A helical protein surface that mixes exposed hydrocarbon with charged and polar groups poses a chemical problem: a binder must cover the oily parts without stripping water from polar atoms and leaving them unpartnered. Here that surface belongs to CsoR, a bacterial copper-sensing transcriptional repressor, and the binder is a nanobody.

Target sequence: MKEPFKQKSLGQFKKAVGMLNKVIKMVDEDLYCMDILQQSLAVNGIIKSANKTILEHHLNSCFKKGMQTNSLKVQQQLIDEVLRIVNKN

Starting nanobody: QVQLQESGGGSVQPGGSLTLSCAASGYTSDINFVGWFRQAPGKENEGVAAILTSSGFATYADSVKGRFTISRDNAKDTVYLRMNSLKPEDTAIYYCASVTVDMDAKTAGLYWGQGTQVTVSS

Folding the sequences together gives this model.
């Protein structure tokens, strides 16, 4: 993974790890459930942002490899790959 | 659905300049990766430049670095390709394309314009 995407995504994941450790401690200390949920949802938000950064890198990498426009098969493969990631459950 | 309209193509002498525009409808606030591609007769399609509209991060093919500049105006949902120091080998049909993704709505698509001709000749 190339810069600036590598440094950004590493920072986002490291922040998520730190915040998730805080969530674990809040559960262990029996803090108010809605406060725990708010912090857990914040972690989810950071992970989604990291996933966006990684997807942006992937799109840029595909462009640098010289994506061809006259191949319907290549276009369908790109879209299918992105949809699988976007729809991952 | 994203719709793309190119404009600004034409004929110019070597060393001249042109600016292409790609106006869009249907961009999202999430990811819009917009690029210019070109196809000369008898050649494969070639990526020229691309931009992430959110950050303005731009990437260029080696063949156009230093001569072409991609930019965006998010208020107008428009991406520009300013082409300076044009050479005969830049002659091609130029296509605008967008990969548009909304990760929350779980939608993604690749959309193309109809192309605009750029001709560089004496």
């Amino acid at each position: 993974m190339k810069e600036p995407f590598k440094q950004k995504s590493l920072g986002q994941f490291k922040k998520a790890v730190g915040m998730l450790n805080k969530v674990i401690k809040m559960v262990d200390e029996d803090l108010y459930c809605m406060d725990i949920l708010q912090q857990s949802l914040a972690v989810n938000g950071i992970i989604k942002s990291a996933n966006k950064t990684i997807l942006e890198h992937h799109l840029n990498s595909c462009f640098k490899k010289g994506m061809q426009t006259n191949s319907l098969k290549v276009q369908q493969q790109l879209i299918d790959e992105v949809l699988r990631i976007v729809n991952k459950n | 659905q994203v719709q793309l309209q190119e404009s600004g193509g034409g004929s110019v002498q070597p060393g001249g300049s042109l600016t292409l525009s790609c106006a869009a409808s249907g961009y999202t606030s999430d990811i819009n990766f917009v690029g210019w591609f070109r196809q000369a007769p008898g050649k494969e399609n070639e990526g020229v430049a691309a931009i992430l509209t959110s950050s303005g991060f731009a990437t260029y093919a080696d063949s156009v670095k230093g001569r072409f500049t991609i930019s965006r105006d998010n208020a107008k949902d428009t991406v520009y390709l300013r082409m300076n120091s044009l050479k005969p080998e830049d002659t091609a049909i130029y296509y605008c394309a967008s990969v548009t993704v909304d990760m929350d709505a779980k939608t993604a698509g690749l959309y193309w314009g109809q192309g605009t001709q750029v001709t560089v000749s004496s």

All structures are computed, and every verdict on binding is a prediction drawn from them, not a measurement. Residues are numbered sequentially along each chain, not by an antibody scheme. Substitutions are always in the nanobody, whose binding loops are CDR1, CDR2 and CDR3. Each variant is made from, and compared with, the best design so far.

Problem: What happens when Thr53 changes to Leu in CDR2 and Asp104 to Glu in CDR3?

Solution: The variant ranks better, and both substitutions are kept. Neither new side chain makes a steady contact, although Asp104 grazed target Lys48. Nearby, binder Ser54 gains a hydrogen bond to target Glu56, and binder Phe57 meets target Asn60. The benefit may be indirect, and neither substitution can be credited alone.

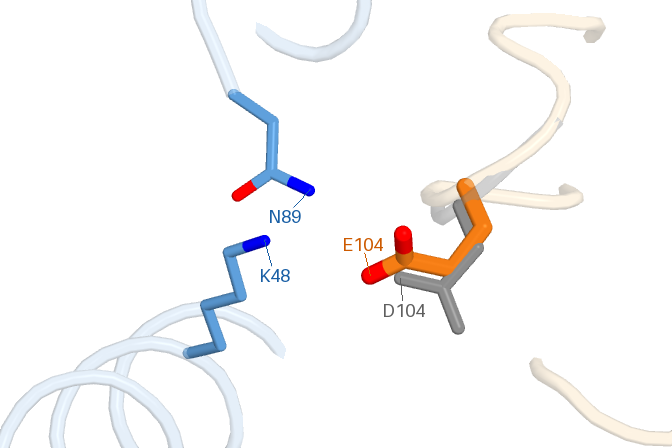
Asp104 to Glu, with the old side chain gray, the new one orange, and target Lys48 and Asn89 blue. The close-ups each come from a single predicted structure, whose polar contacts are dashed; the text goes by what most predictions agree on, which may be fewer bonds.

Problem: How does the design fare with Ile31 to Gln in CDR1 and Val101 to Leu in CDR3?

Solution: It ranks far worse. Ile31 lay against target Lys52, Leu55 and Glu56, and Val101 against target Val82. The variant cannot be placed reliably on the target, so its contacts are unknown. Added polarity at 31 or added bulk at 101 could be responsible.

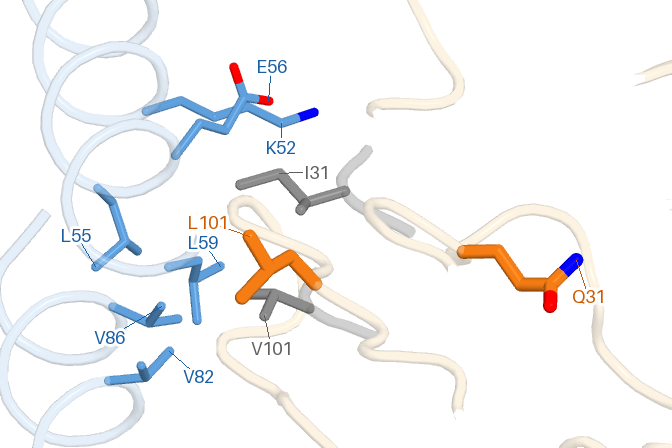
Ile31 to Gln and Val101 to Leu, with target Lys52, Leu55, Glu56 and Val82.

Problem: What does Leu52 to Phe do in CDR2?

Solution: It is predicted to be advantageous and is carried forward. Leucine touched target Phe5 and Glu56; phenylalanine keeps both and also reaches Leu59 and Asn60. The broad ring's extra coverage apparently outweighs the loss of the contacts that binder Ser54 and Phe57 had just gained.

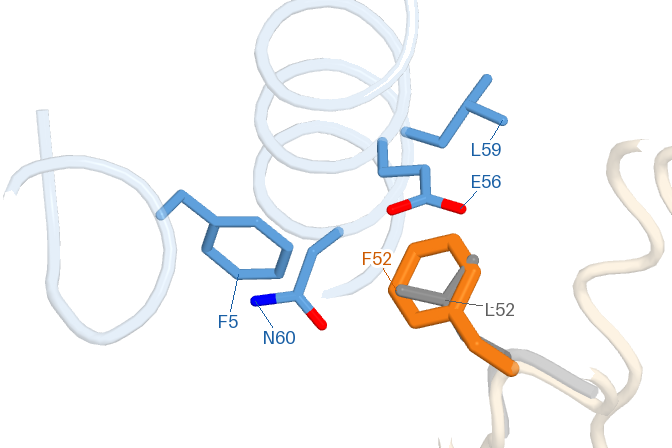
Leu52 to Phe, with target Phe5, Glu56, Leu59 and Asn60.

Problem: At the same position, what comes of Phe52 to Thr?

Solution: This variant ranks far worse. Threonine still touches target Glu56 and forms a hydrogen bond to Asn60, but gives up Phe5 and Leu59. Binder Met103 also loses target Asn51 and Leu55. New hydrogen bonding seems a poor exchange for the ring's nonpolar packing.

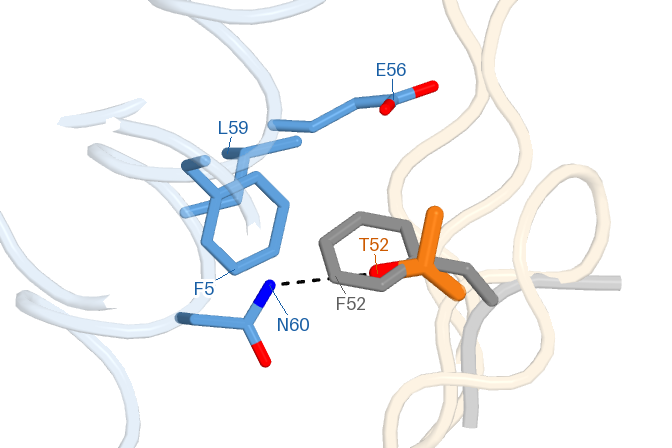
Phe52 to Thr, with target Phe5, Glu56, Leu59 and Asn60.

Problem: How does Met103 to Leu in CDR3 compare?

Solution: It ranks worse. Methionine spanned target Asn51, Lys52 and Leu55, whereas leucine touches only Lys52. The salt bridge from binder Asp30 to that lysine also gives way to a backbone hydrogen bond. Methionine's flexible, unbranched chain probably follows this surface more closely than a shorter, branched one can.

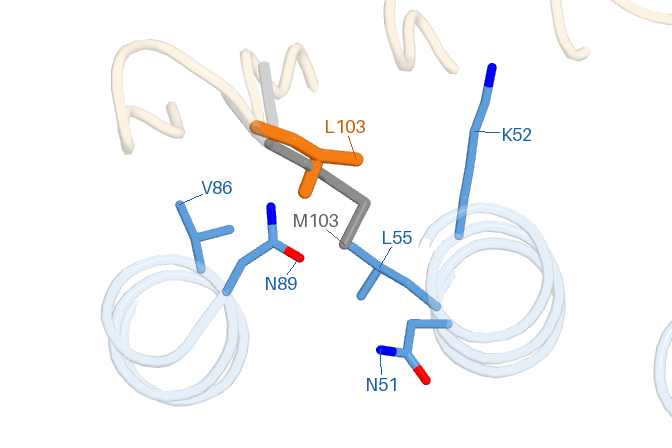
Met103 to Leu, with target Asn51, Lys52 and Leu55.

Problem: What is the effect of Ala108 to Arg in CDR3?

Solution: The substitution is predicted to be severely damaging. Alanine sat against target Val82 and Leu83. Arginine retains Leu83 and makes a salt bridge with target Asp80, but loses Val82, while binder Leu110 loses target Gln75 and Ile79. The long side chain may disrupt more packing than its charge pair can repay.

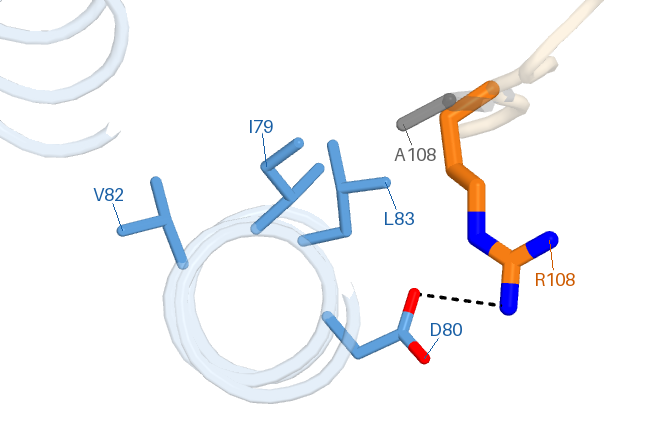
Ala108 to Arg, with target Ile79, Asp80, Val82 and Leu83.

Problem: What if Phe52 to Leu in CDR2 is paired with Leu110 to Ala in CDR3?

Solution: The pair ranks worse. Position 52 no longer reaches target Leu59 and Asn60, and position 110 keeps target Ile79 but loses Gln75. Leucine at 52 has already ranked below phenylalanine, so any separate cost of trimming Leu110 is uncertain.

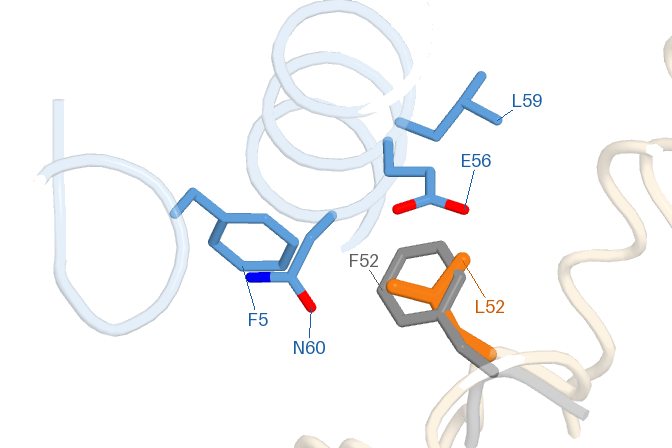
Phe52 to Leu, with target Phe5, Glu56, Leu59 and Asn60.

Problem: Where does a variant with Thr59 to Ser in CDR2 and Val99 to Gln in CDR3 rank?

Solution: It ranks worse than the best design so far. Serine preserves the hydrogen bond to target Asn60 and the contact with Phe63, but loses Lys64, plausibly for want of threonine's methyl group. Gln99 touches target Leu59, as valine did, and adds a hydrogen bond to Gln68. Salt bridges from binder Asp30 and Glu104 to target Lys52 and Lys48, respectively, disappear. Either substitution could carry the cost.

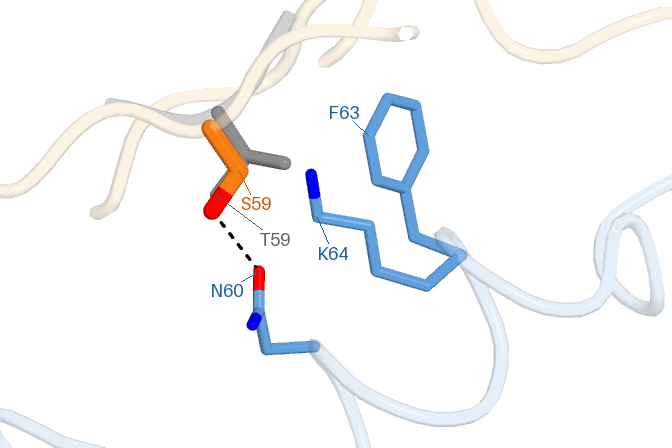
Thr59 to Ser, with target Asn60, Phe63 and Lys64.

Problem: What follows from Ala50 to Met in CDR2 together with Ala108 to Leu in CDR3?

Solution: The combination is predicted to be very damaging. Both larger side chains keep the alanines' partners, target Phe63 for position 50 and target Val82 and Leu83 for 108, and find no new ones. Meanwhile binder Val101 loses target Val82, and binder Met103 loses target Asn51. Crowding at either site is a plausible cause.

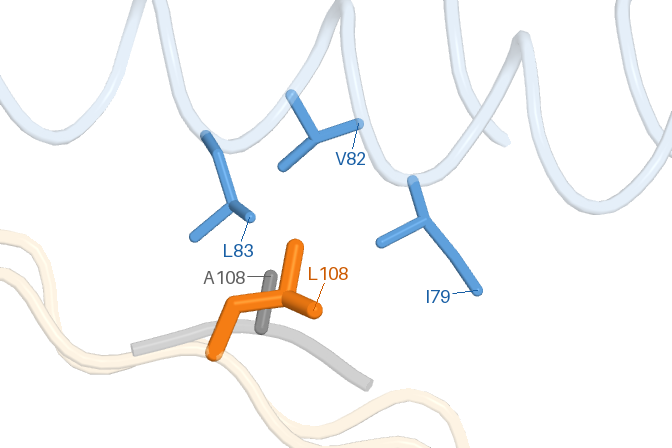
Ala108 to Leu, with target Ile79, Val82 and Leu83.

Problem: How do Phe52 to Val and Ser54 to Ile, both in CDR2, affect the design?

Solution: Together they rank far worse. Valine touches target Phe5 and Glu56 but falls short of Leu59 and Asn60. Ser54 brushed target Lys52 and Glu56, and isoleucine finds no lasting partner. The result fits a need for reach at 52, though Ile54 may share the blame.

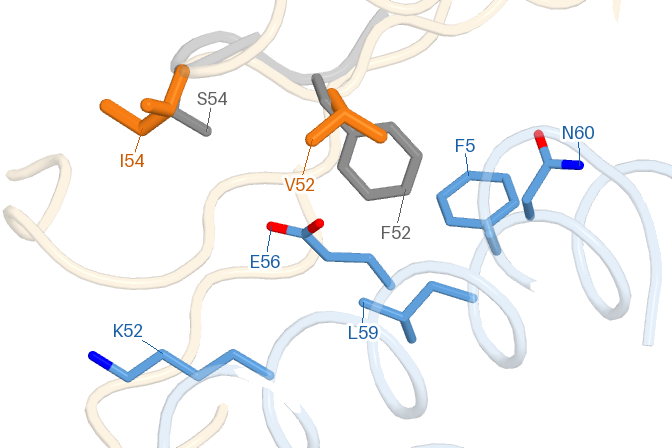
Phe52 to Val and Ser54 to Ile, with target Phe5, Lys52, Glu56, Leu59 and Asn60.

Problem: What does Ala108 to Trp bring to CDR3?

Solution: The variant ranks far worse. Tryptophan spreads over target Gln76, Ile79, Asp80 and Leu83 but abandons Val82, as does binder Val101. Binder Met103 loses target Leu55 too. Alongside the arginine and leucine variants, this suggests that a small residue at 108 lets the loop lie close to the helix.

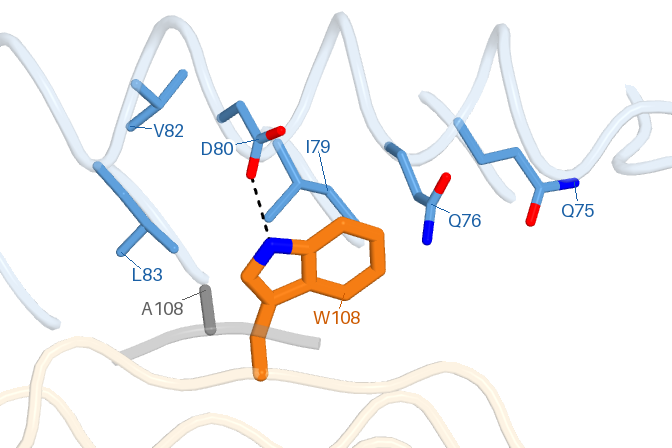
Ala108 to Trp, with target Gln76, Ile79, Asp80, Val82 and Leu83.

Problem: In CDR1, what is the outcome of Ile31 to Trp?

Solution: It is predicted to be highly damaging. Tryptophan keeps isoleucine's partners, target Lys52, Leu55 and Glu56, and adds Leu59. However, binder Asp30 loses its salt bridge, binder Phe33 loses target Asn60, and binder Phe52 loses target Phe5. The large ring seems to fit only by unsettling its neighbors.

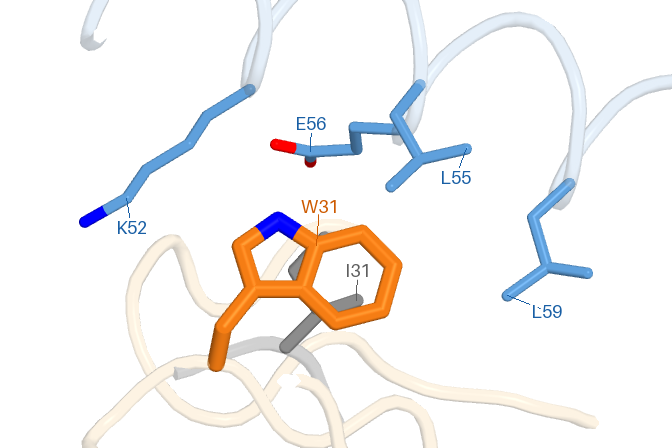
Ile31 to Trp, with target Lys52, Leu55, Glu56 and Leu59.

Problem: How does Phe33 to Pro in CDR1 turn out?

Solution: Proline ranks far worse. Phenylalanine contacted target Leu59, Asn60 and Phe63, and proline drops Asn60. Despite some gains elsewhere, binder Phe52 loses target Phe5 and Leu59, and binder Thr59 loses target Phe63. Proline restricts the backbone and lacks an amide hydrogen, which may distort the surrounding interface.

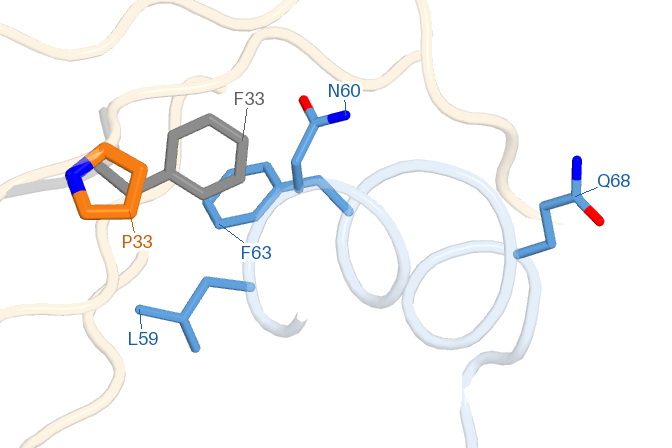
Phe33 to Pro, with target Leu59, Asn60, Phe63 and Gln68.

Problem: How does Phe33 to Gln turn out at that position?

Solution: Glutamine ranks better and joins the best design so far. It gives up the ring's contacts with target Asn60 and Phe63, but stays against Leu59 and forms hydrogen bonds to that residue's backbone and to target Gln68. Binder Leu110 and Trp112 now touch Gln68 as well. The amide appears to satisfy polar groups that a phenyl ring cannot.

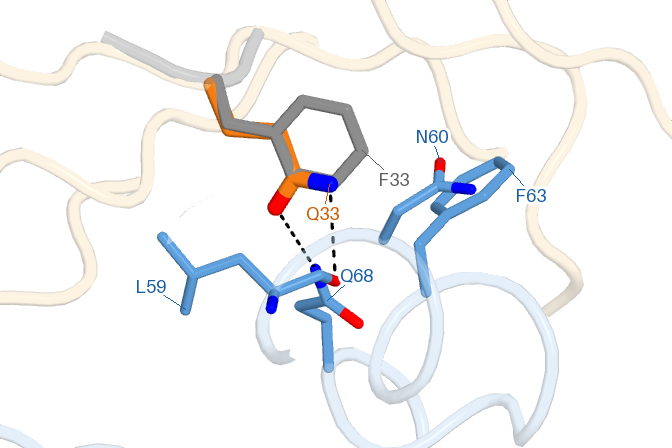
Phe33 to Gln, with target Leu59, Asn60, Phe63 and Gln68.

Problem: What results from Lys106 to Trp in CDR3?

Solution: The change is predicted to be strongly damaging. Lysine rested against target Val86 and Asn87. No dependable arrangement of the complex emerges with tryptophan, so new contacts cannot explain the result. Lysine's slender shape, flexibility or charge could each matter.

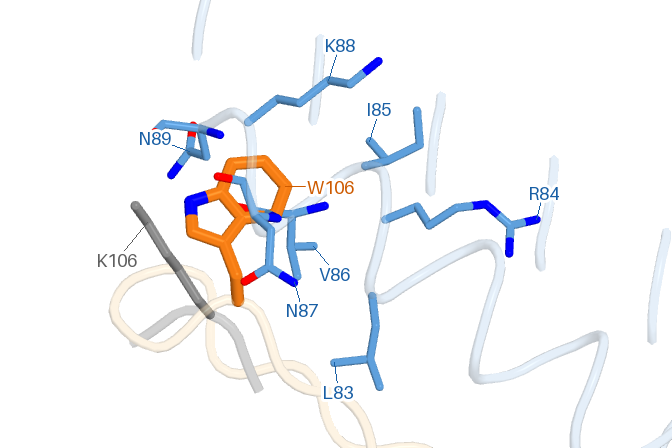
Lys106 to Trp, laid onto the earlier design's pose, with target Leu83, Val86 and Asn87.

Problem: Next door in CDR3, what does Thr107 to Ser do?

Solution: Serine ranks worse. Both side chains only skim target Leu83 and Val86. In the binder framework, Phe37 and Asn45 lose contact with target Thr69, which may reflect a shift in how the nanobody sits.

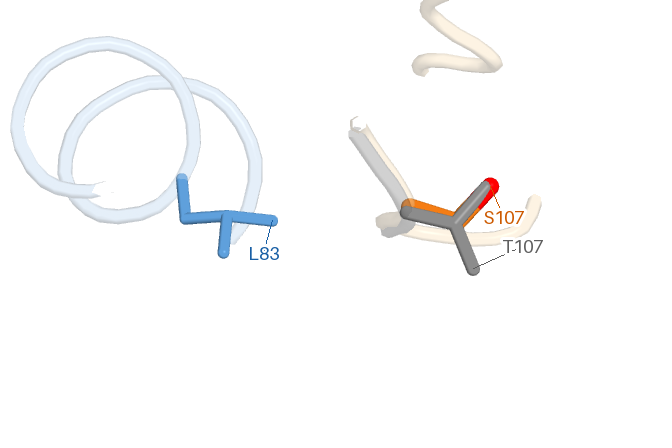
Thr107 to Ser, with target Leu83.

Problem: And what of Thr107 to Ala?

Solution: Alanine also ranks worse. It keeps the same glancing touch on target Leu83 and Val86, so the contacts offer no explanation. Both replacements lack threonine's branch, which might help shape the loop.

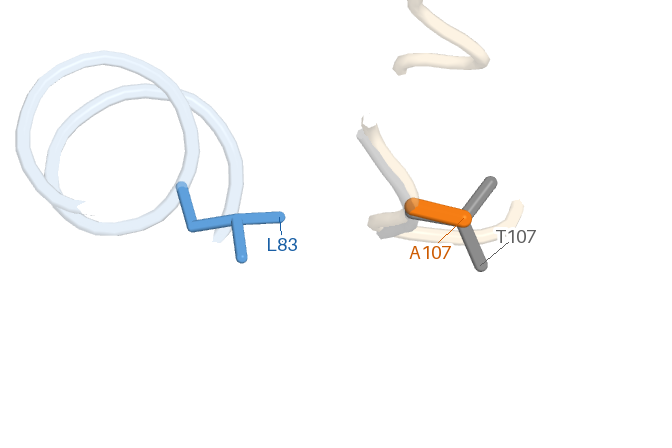
Thr107 to Ala, with target Leu83.

The best design overall carries Phe33 to Gln, Leu52 to Phe, Thr53 to Leu and Asp104 to Glu. It ranks far better than the starting nanobody, and its interface is predicted with confidence.

Final nanobody: QVQLQESGGGSVQPGGSLTLSCAASGYTSDINQVGWFRQAPGKENEGVAAIFLSSGFATYADSVKGRFTISRDNAKDTVYLRMNSLKPEDTAIYYCASVTVDMEAKTAGLYWGQGTQVTVSS

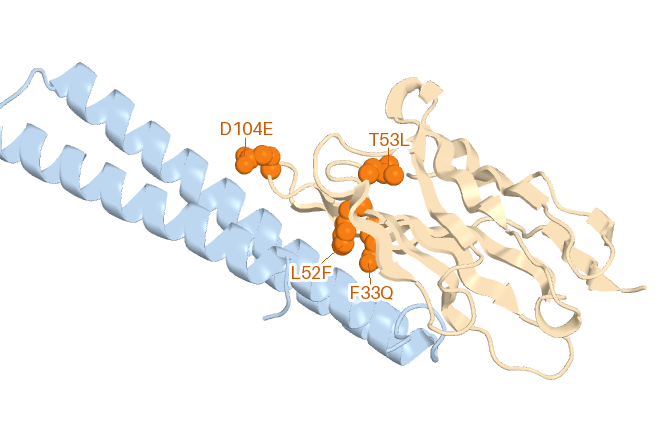
The final complex, with the target pale blue, the binder pale orange, and side chains that differ from the start as orange spheres.

The predictions favor a binder that combines nonpolar packing with well-placed hydrogen bonds around target Leu59. The clearest preferences are an aromatic ring at binder position 52, covering target Glu56, Leu59 and Asn60, and a glutamine at binder position 33, bonding to the target's Leu59 backbone and Gln68. Beside them, the binder's moderately sized Ile31 and flexible Met103 suit target Lys52 and Leu55. Binder Thr59 bonds to target Asn60 and binder Glu104 pairs with target Lys48 in the final model, though neither is tested alone.

Along target Val82 to Asn87, the predictions favor keeping the binder's small Ala108, branched Thr107 and slender Lys106. They disfavor bulk at 108, tryptophan at 31 or 106, proline at 33 and smaller side chains at 52. On this surface, an added salt bridge or contact is seldom predicted to help when it costs the close packing already in place.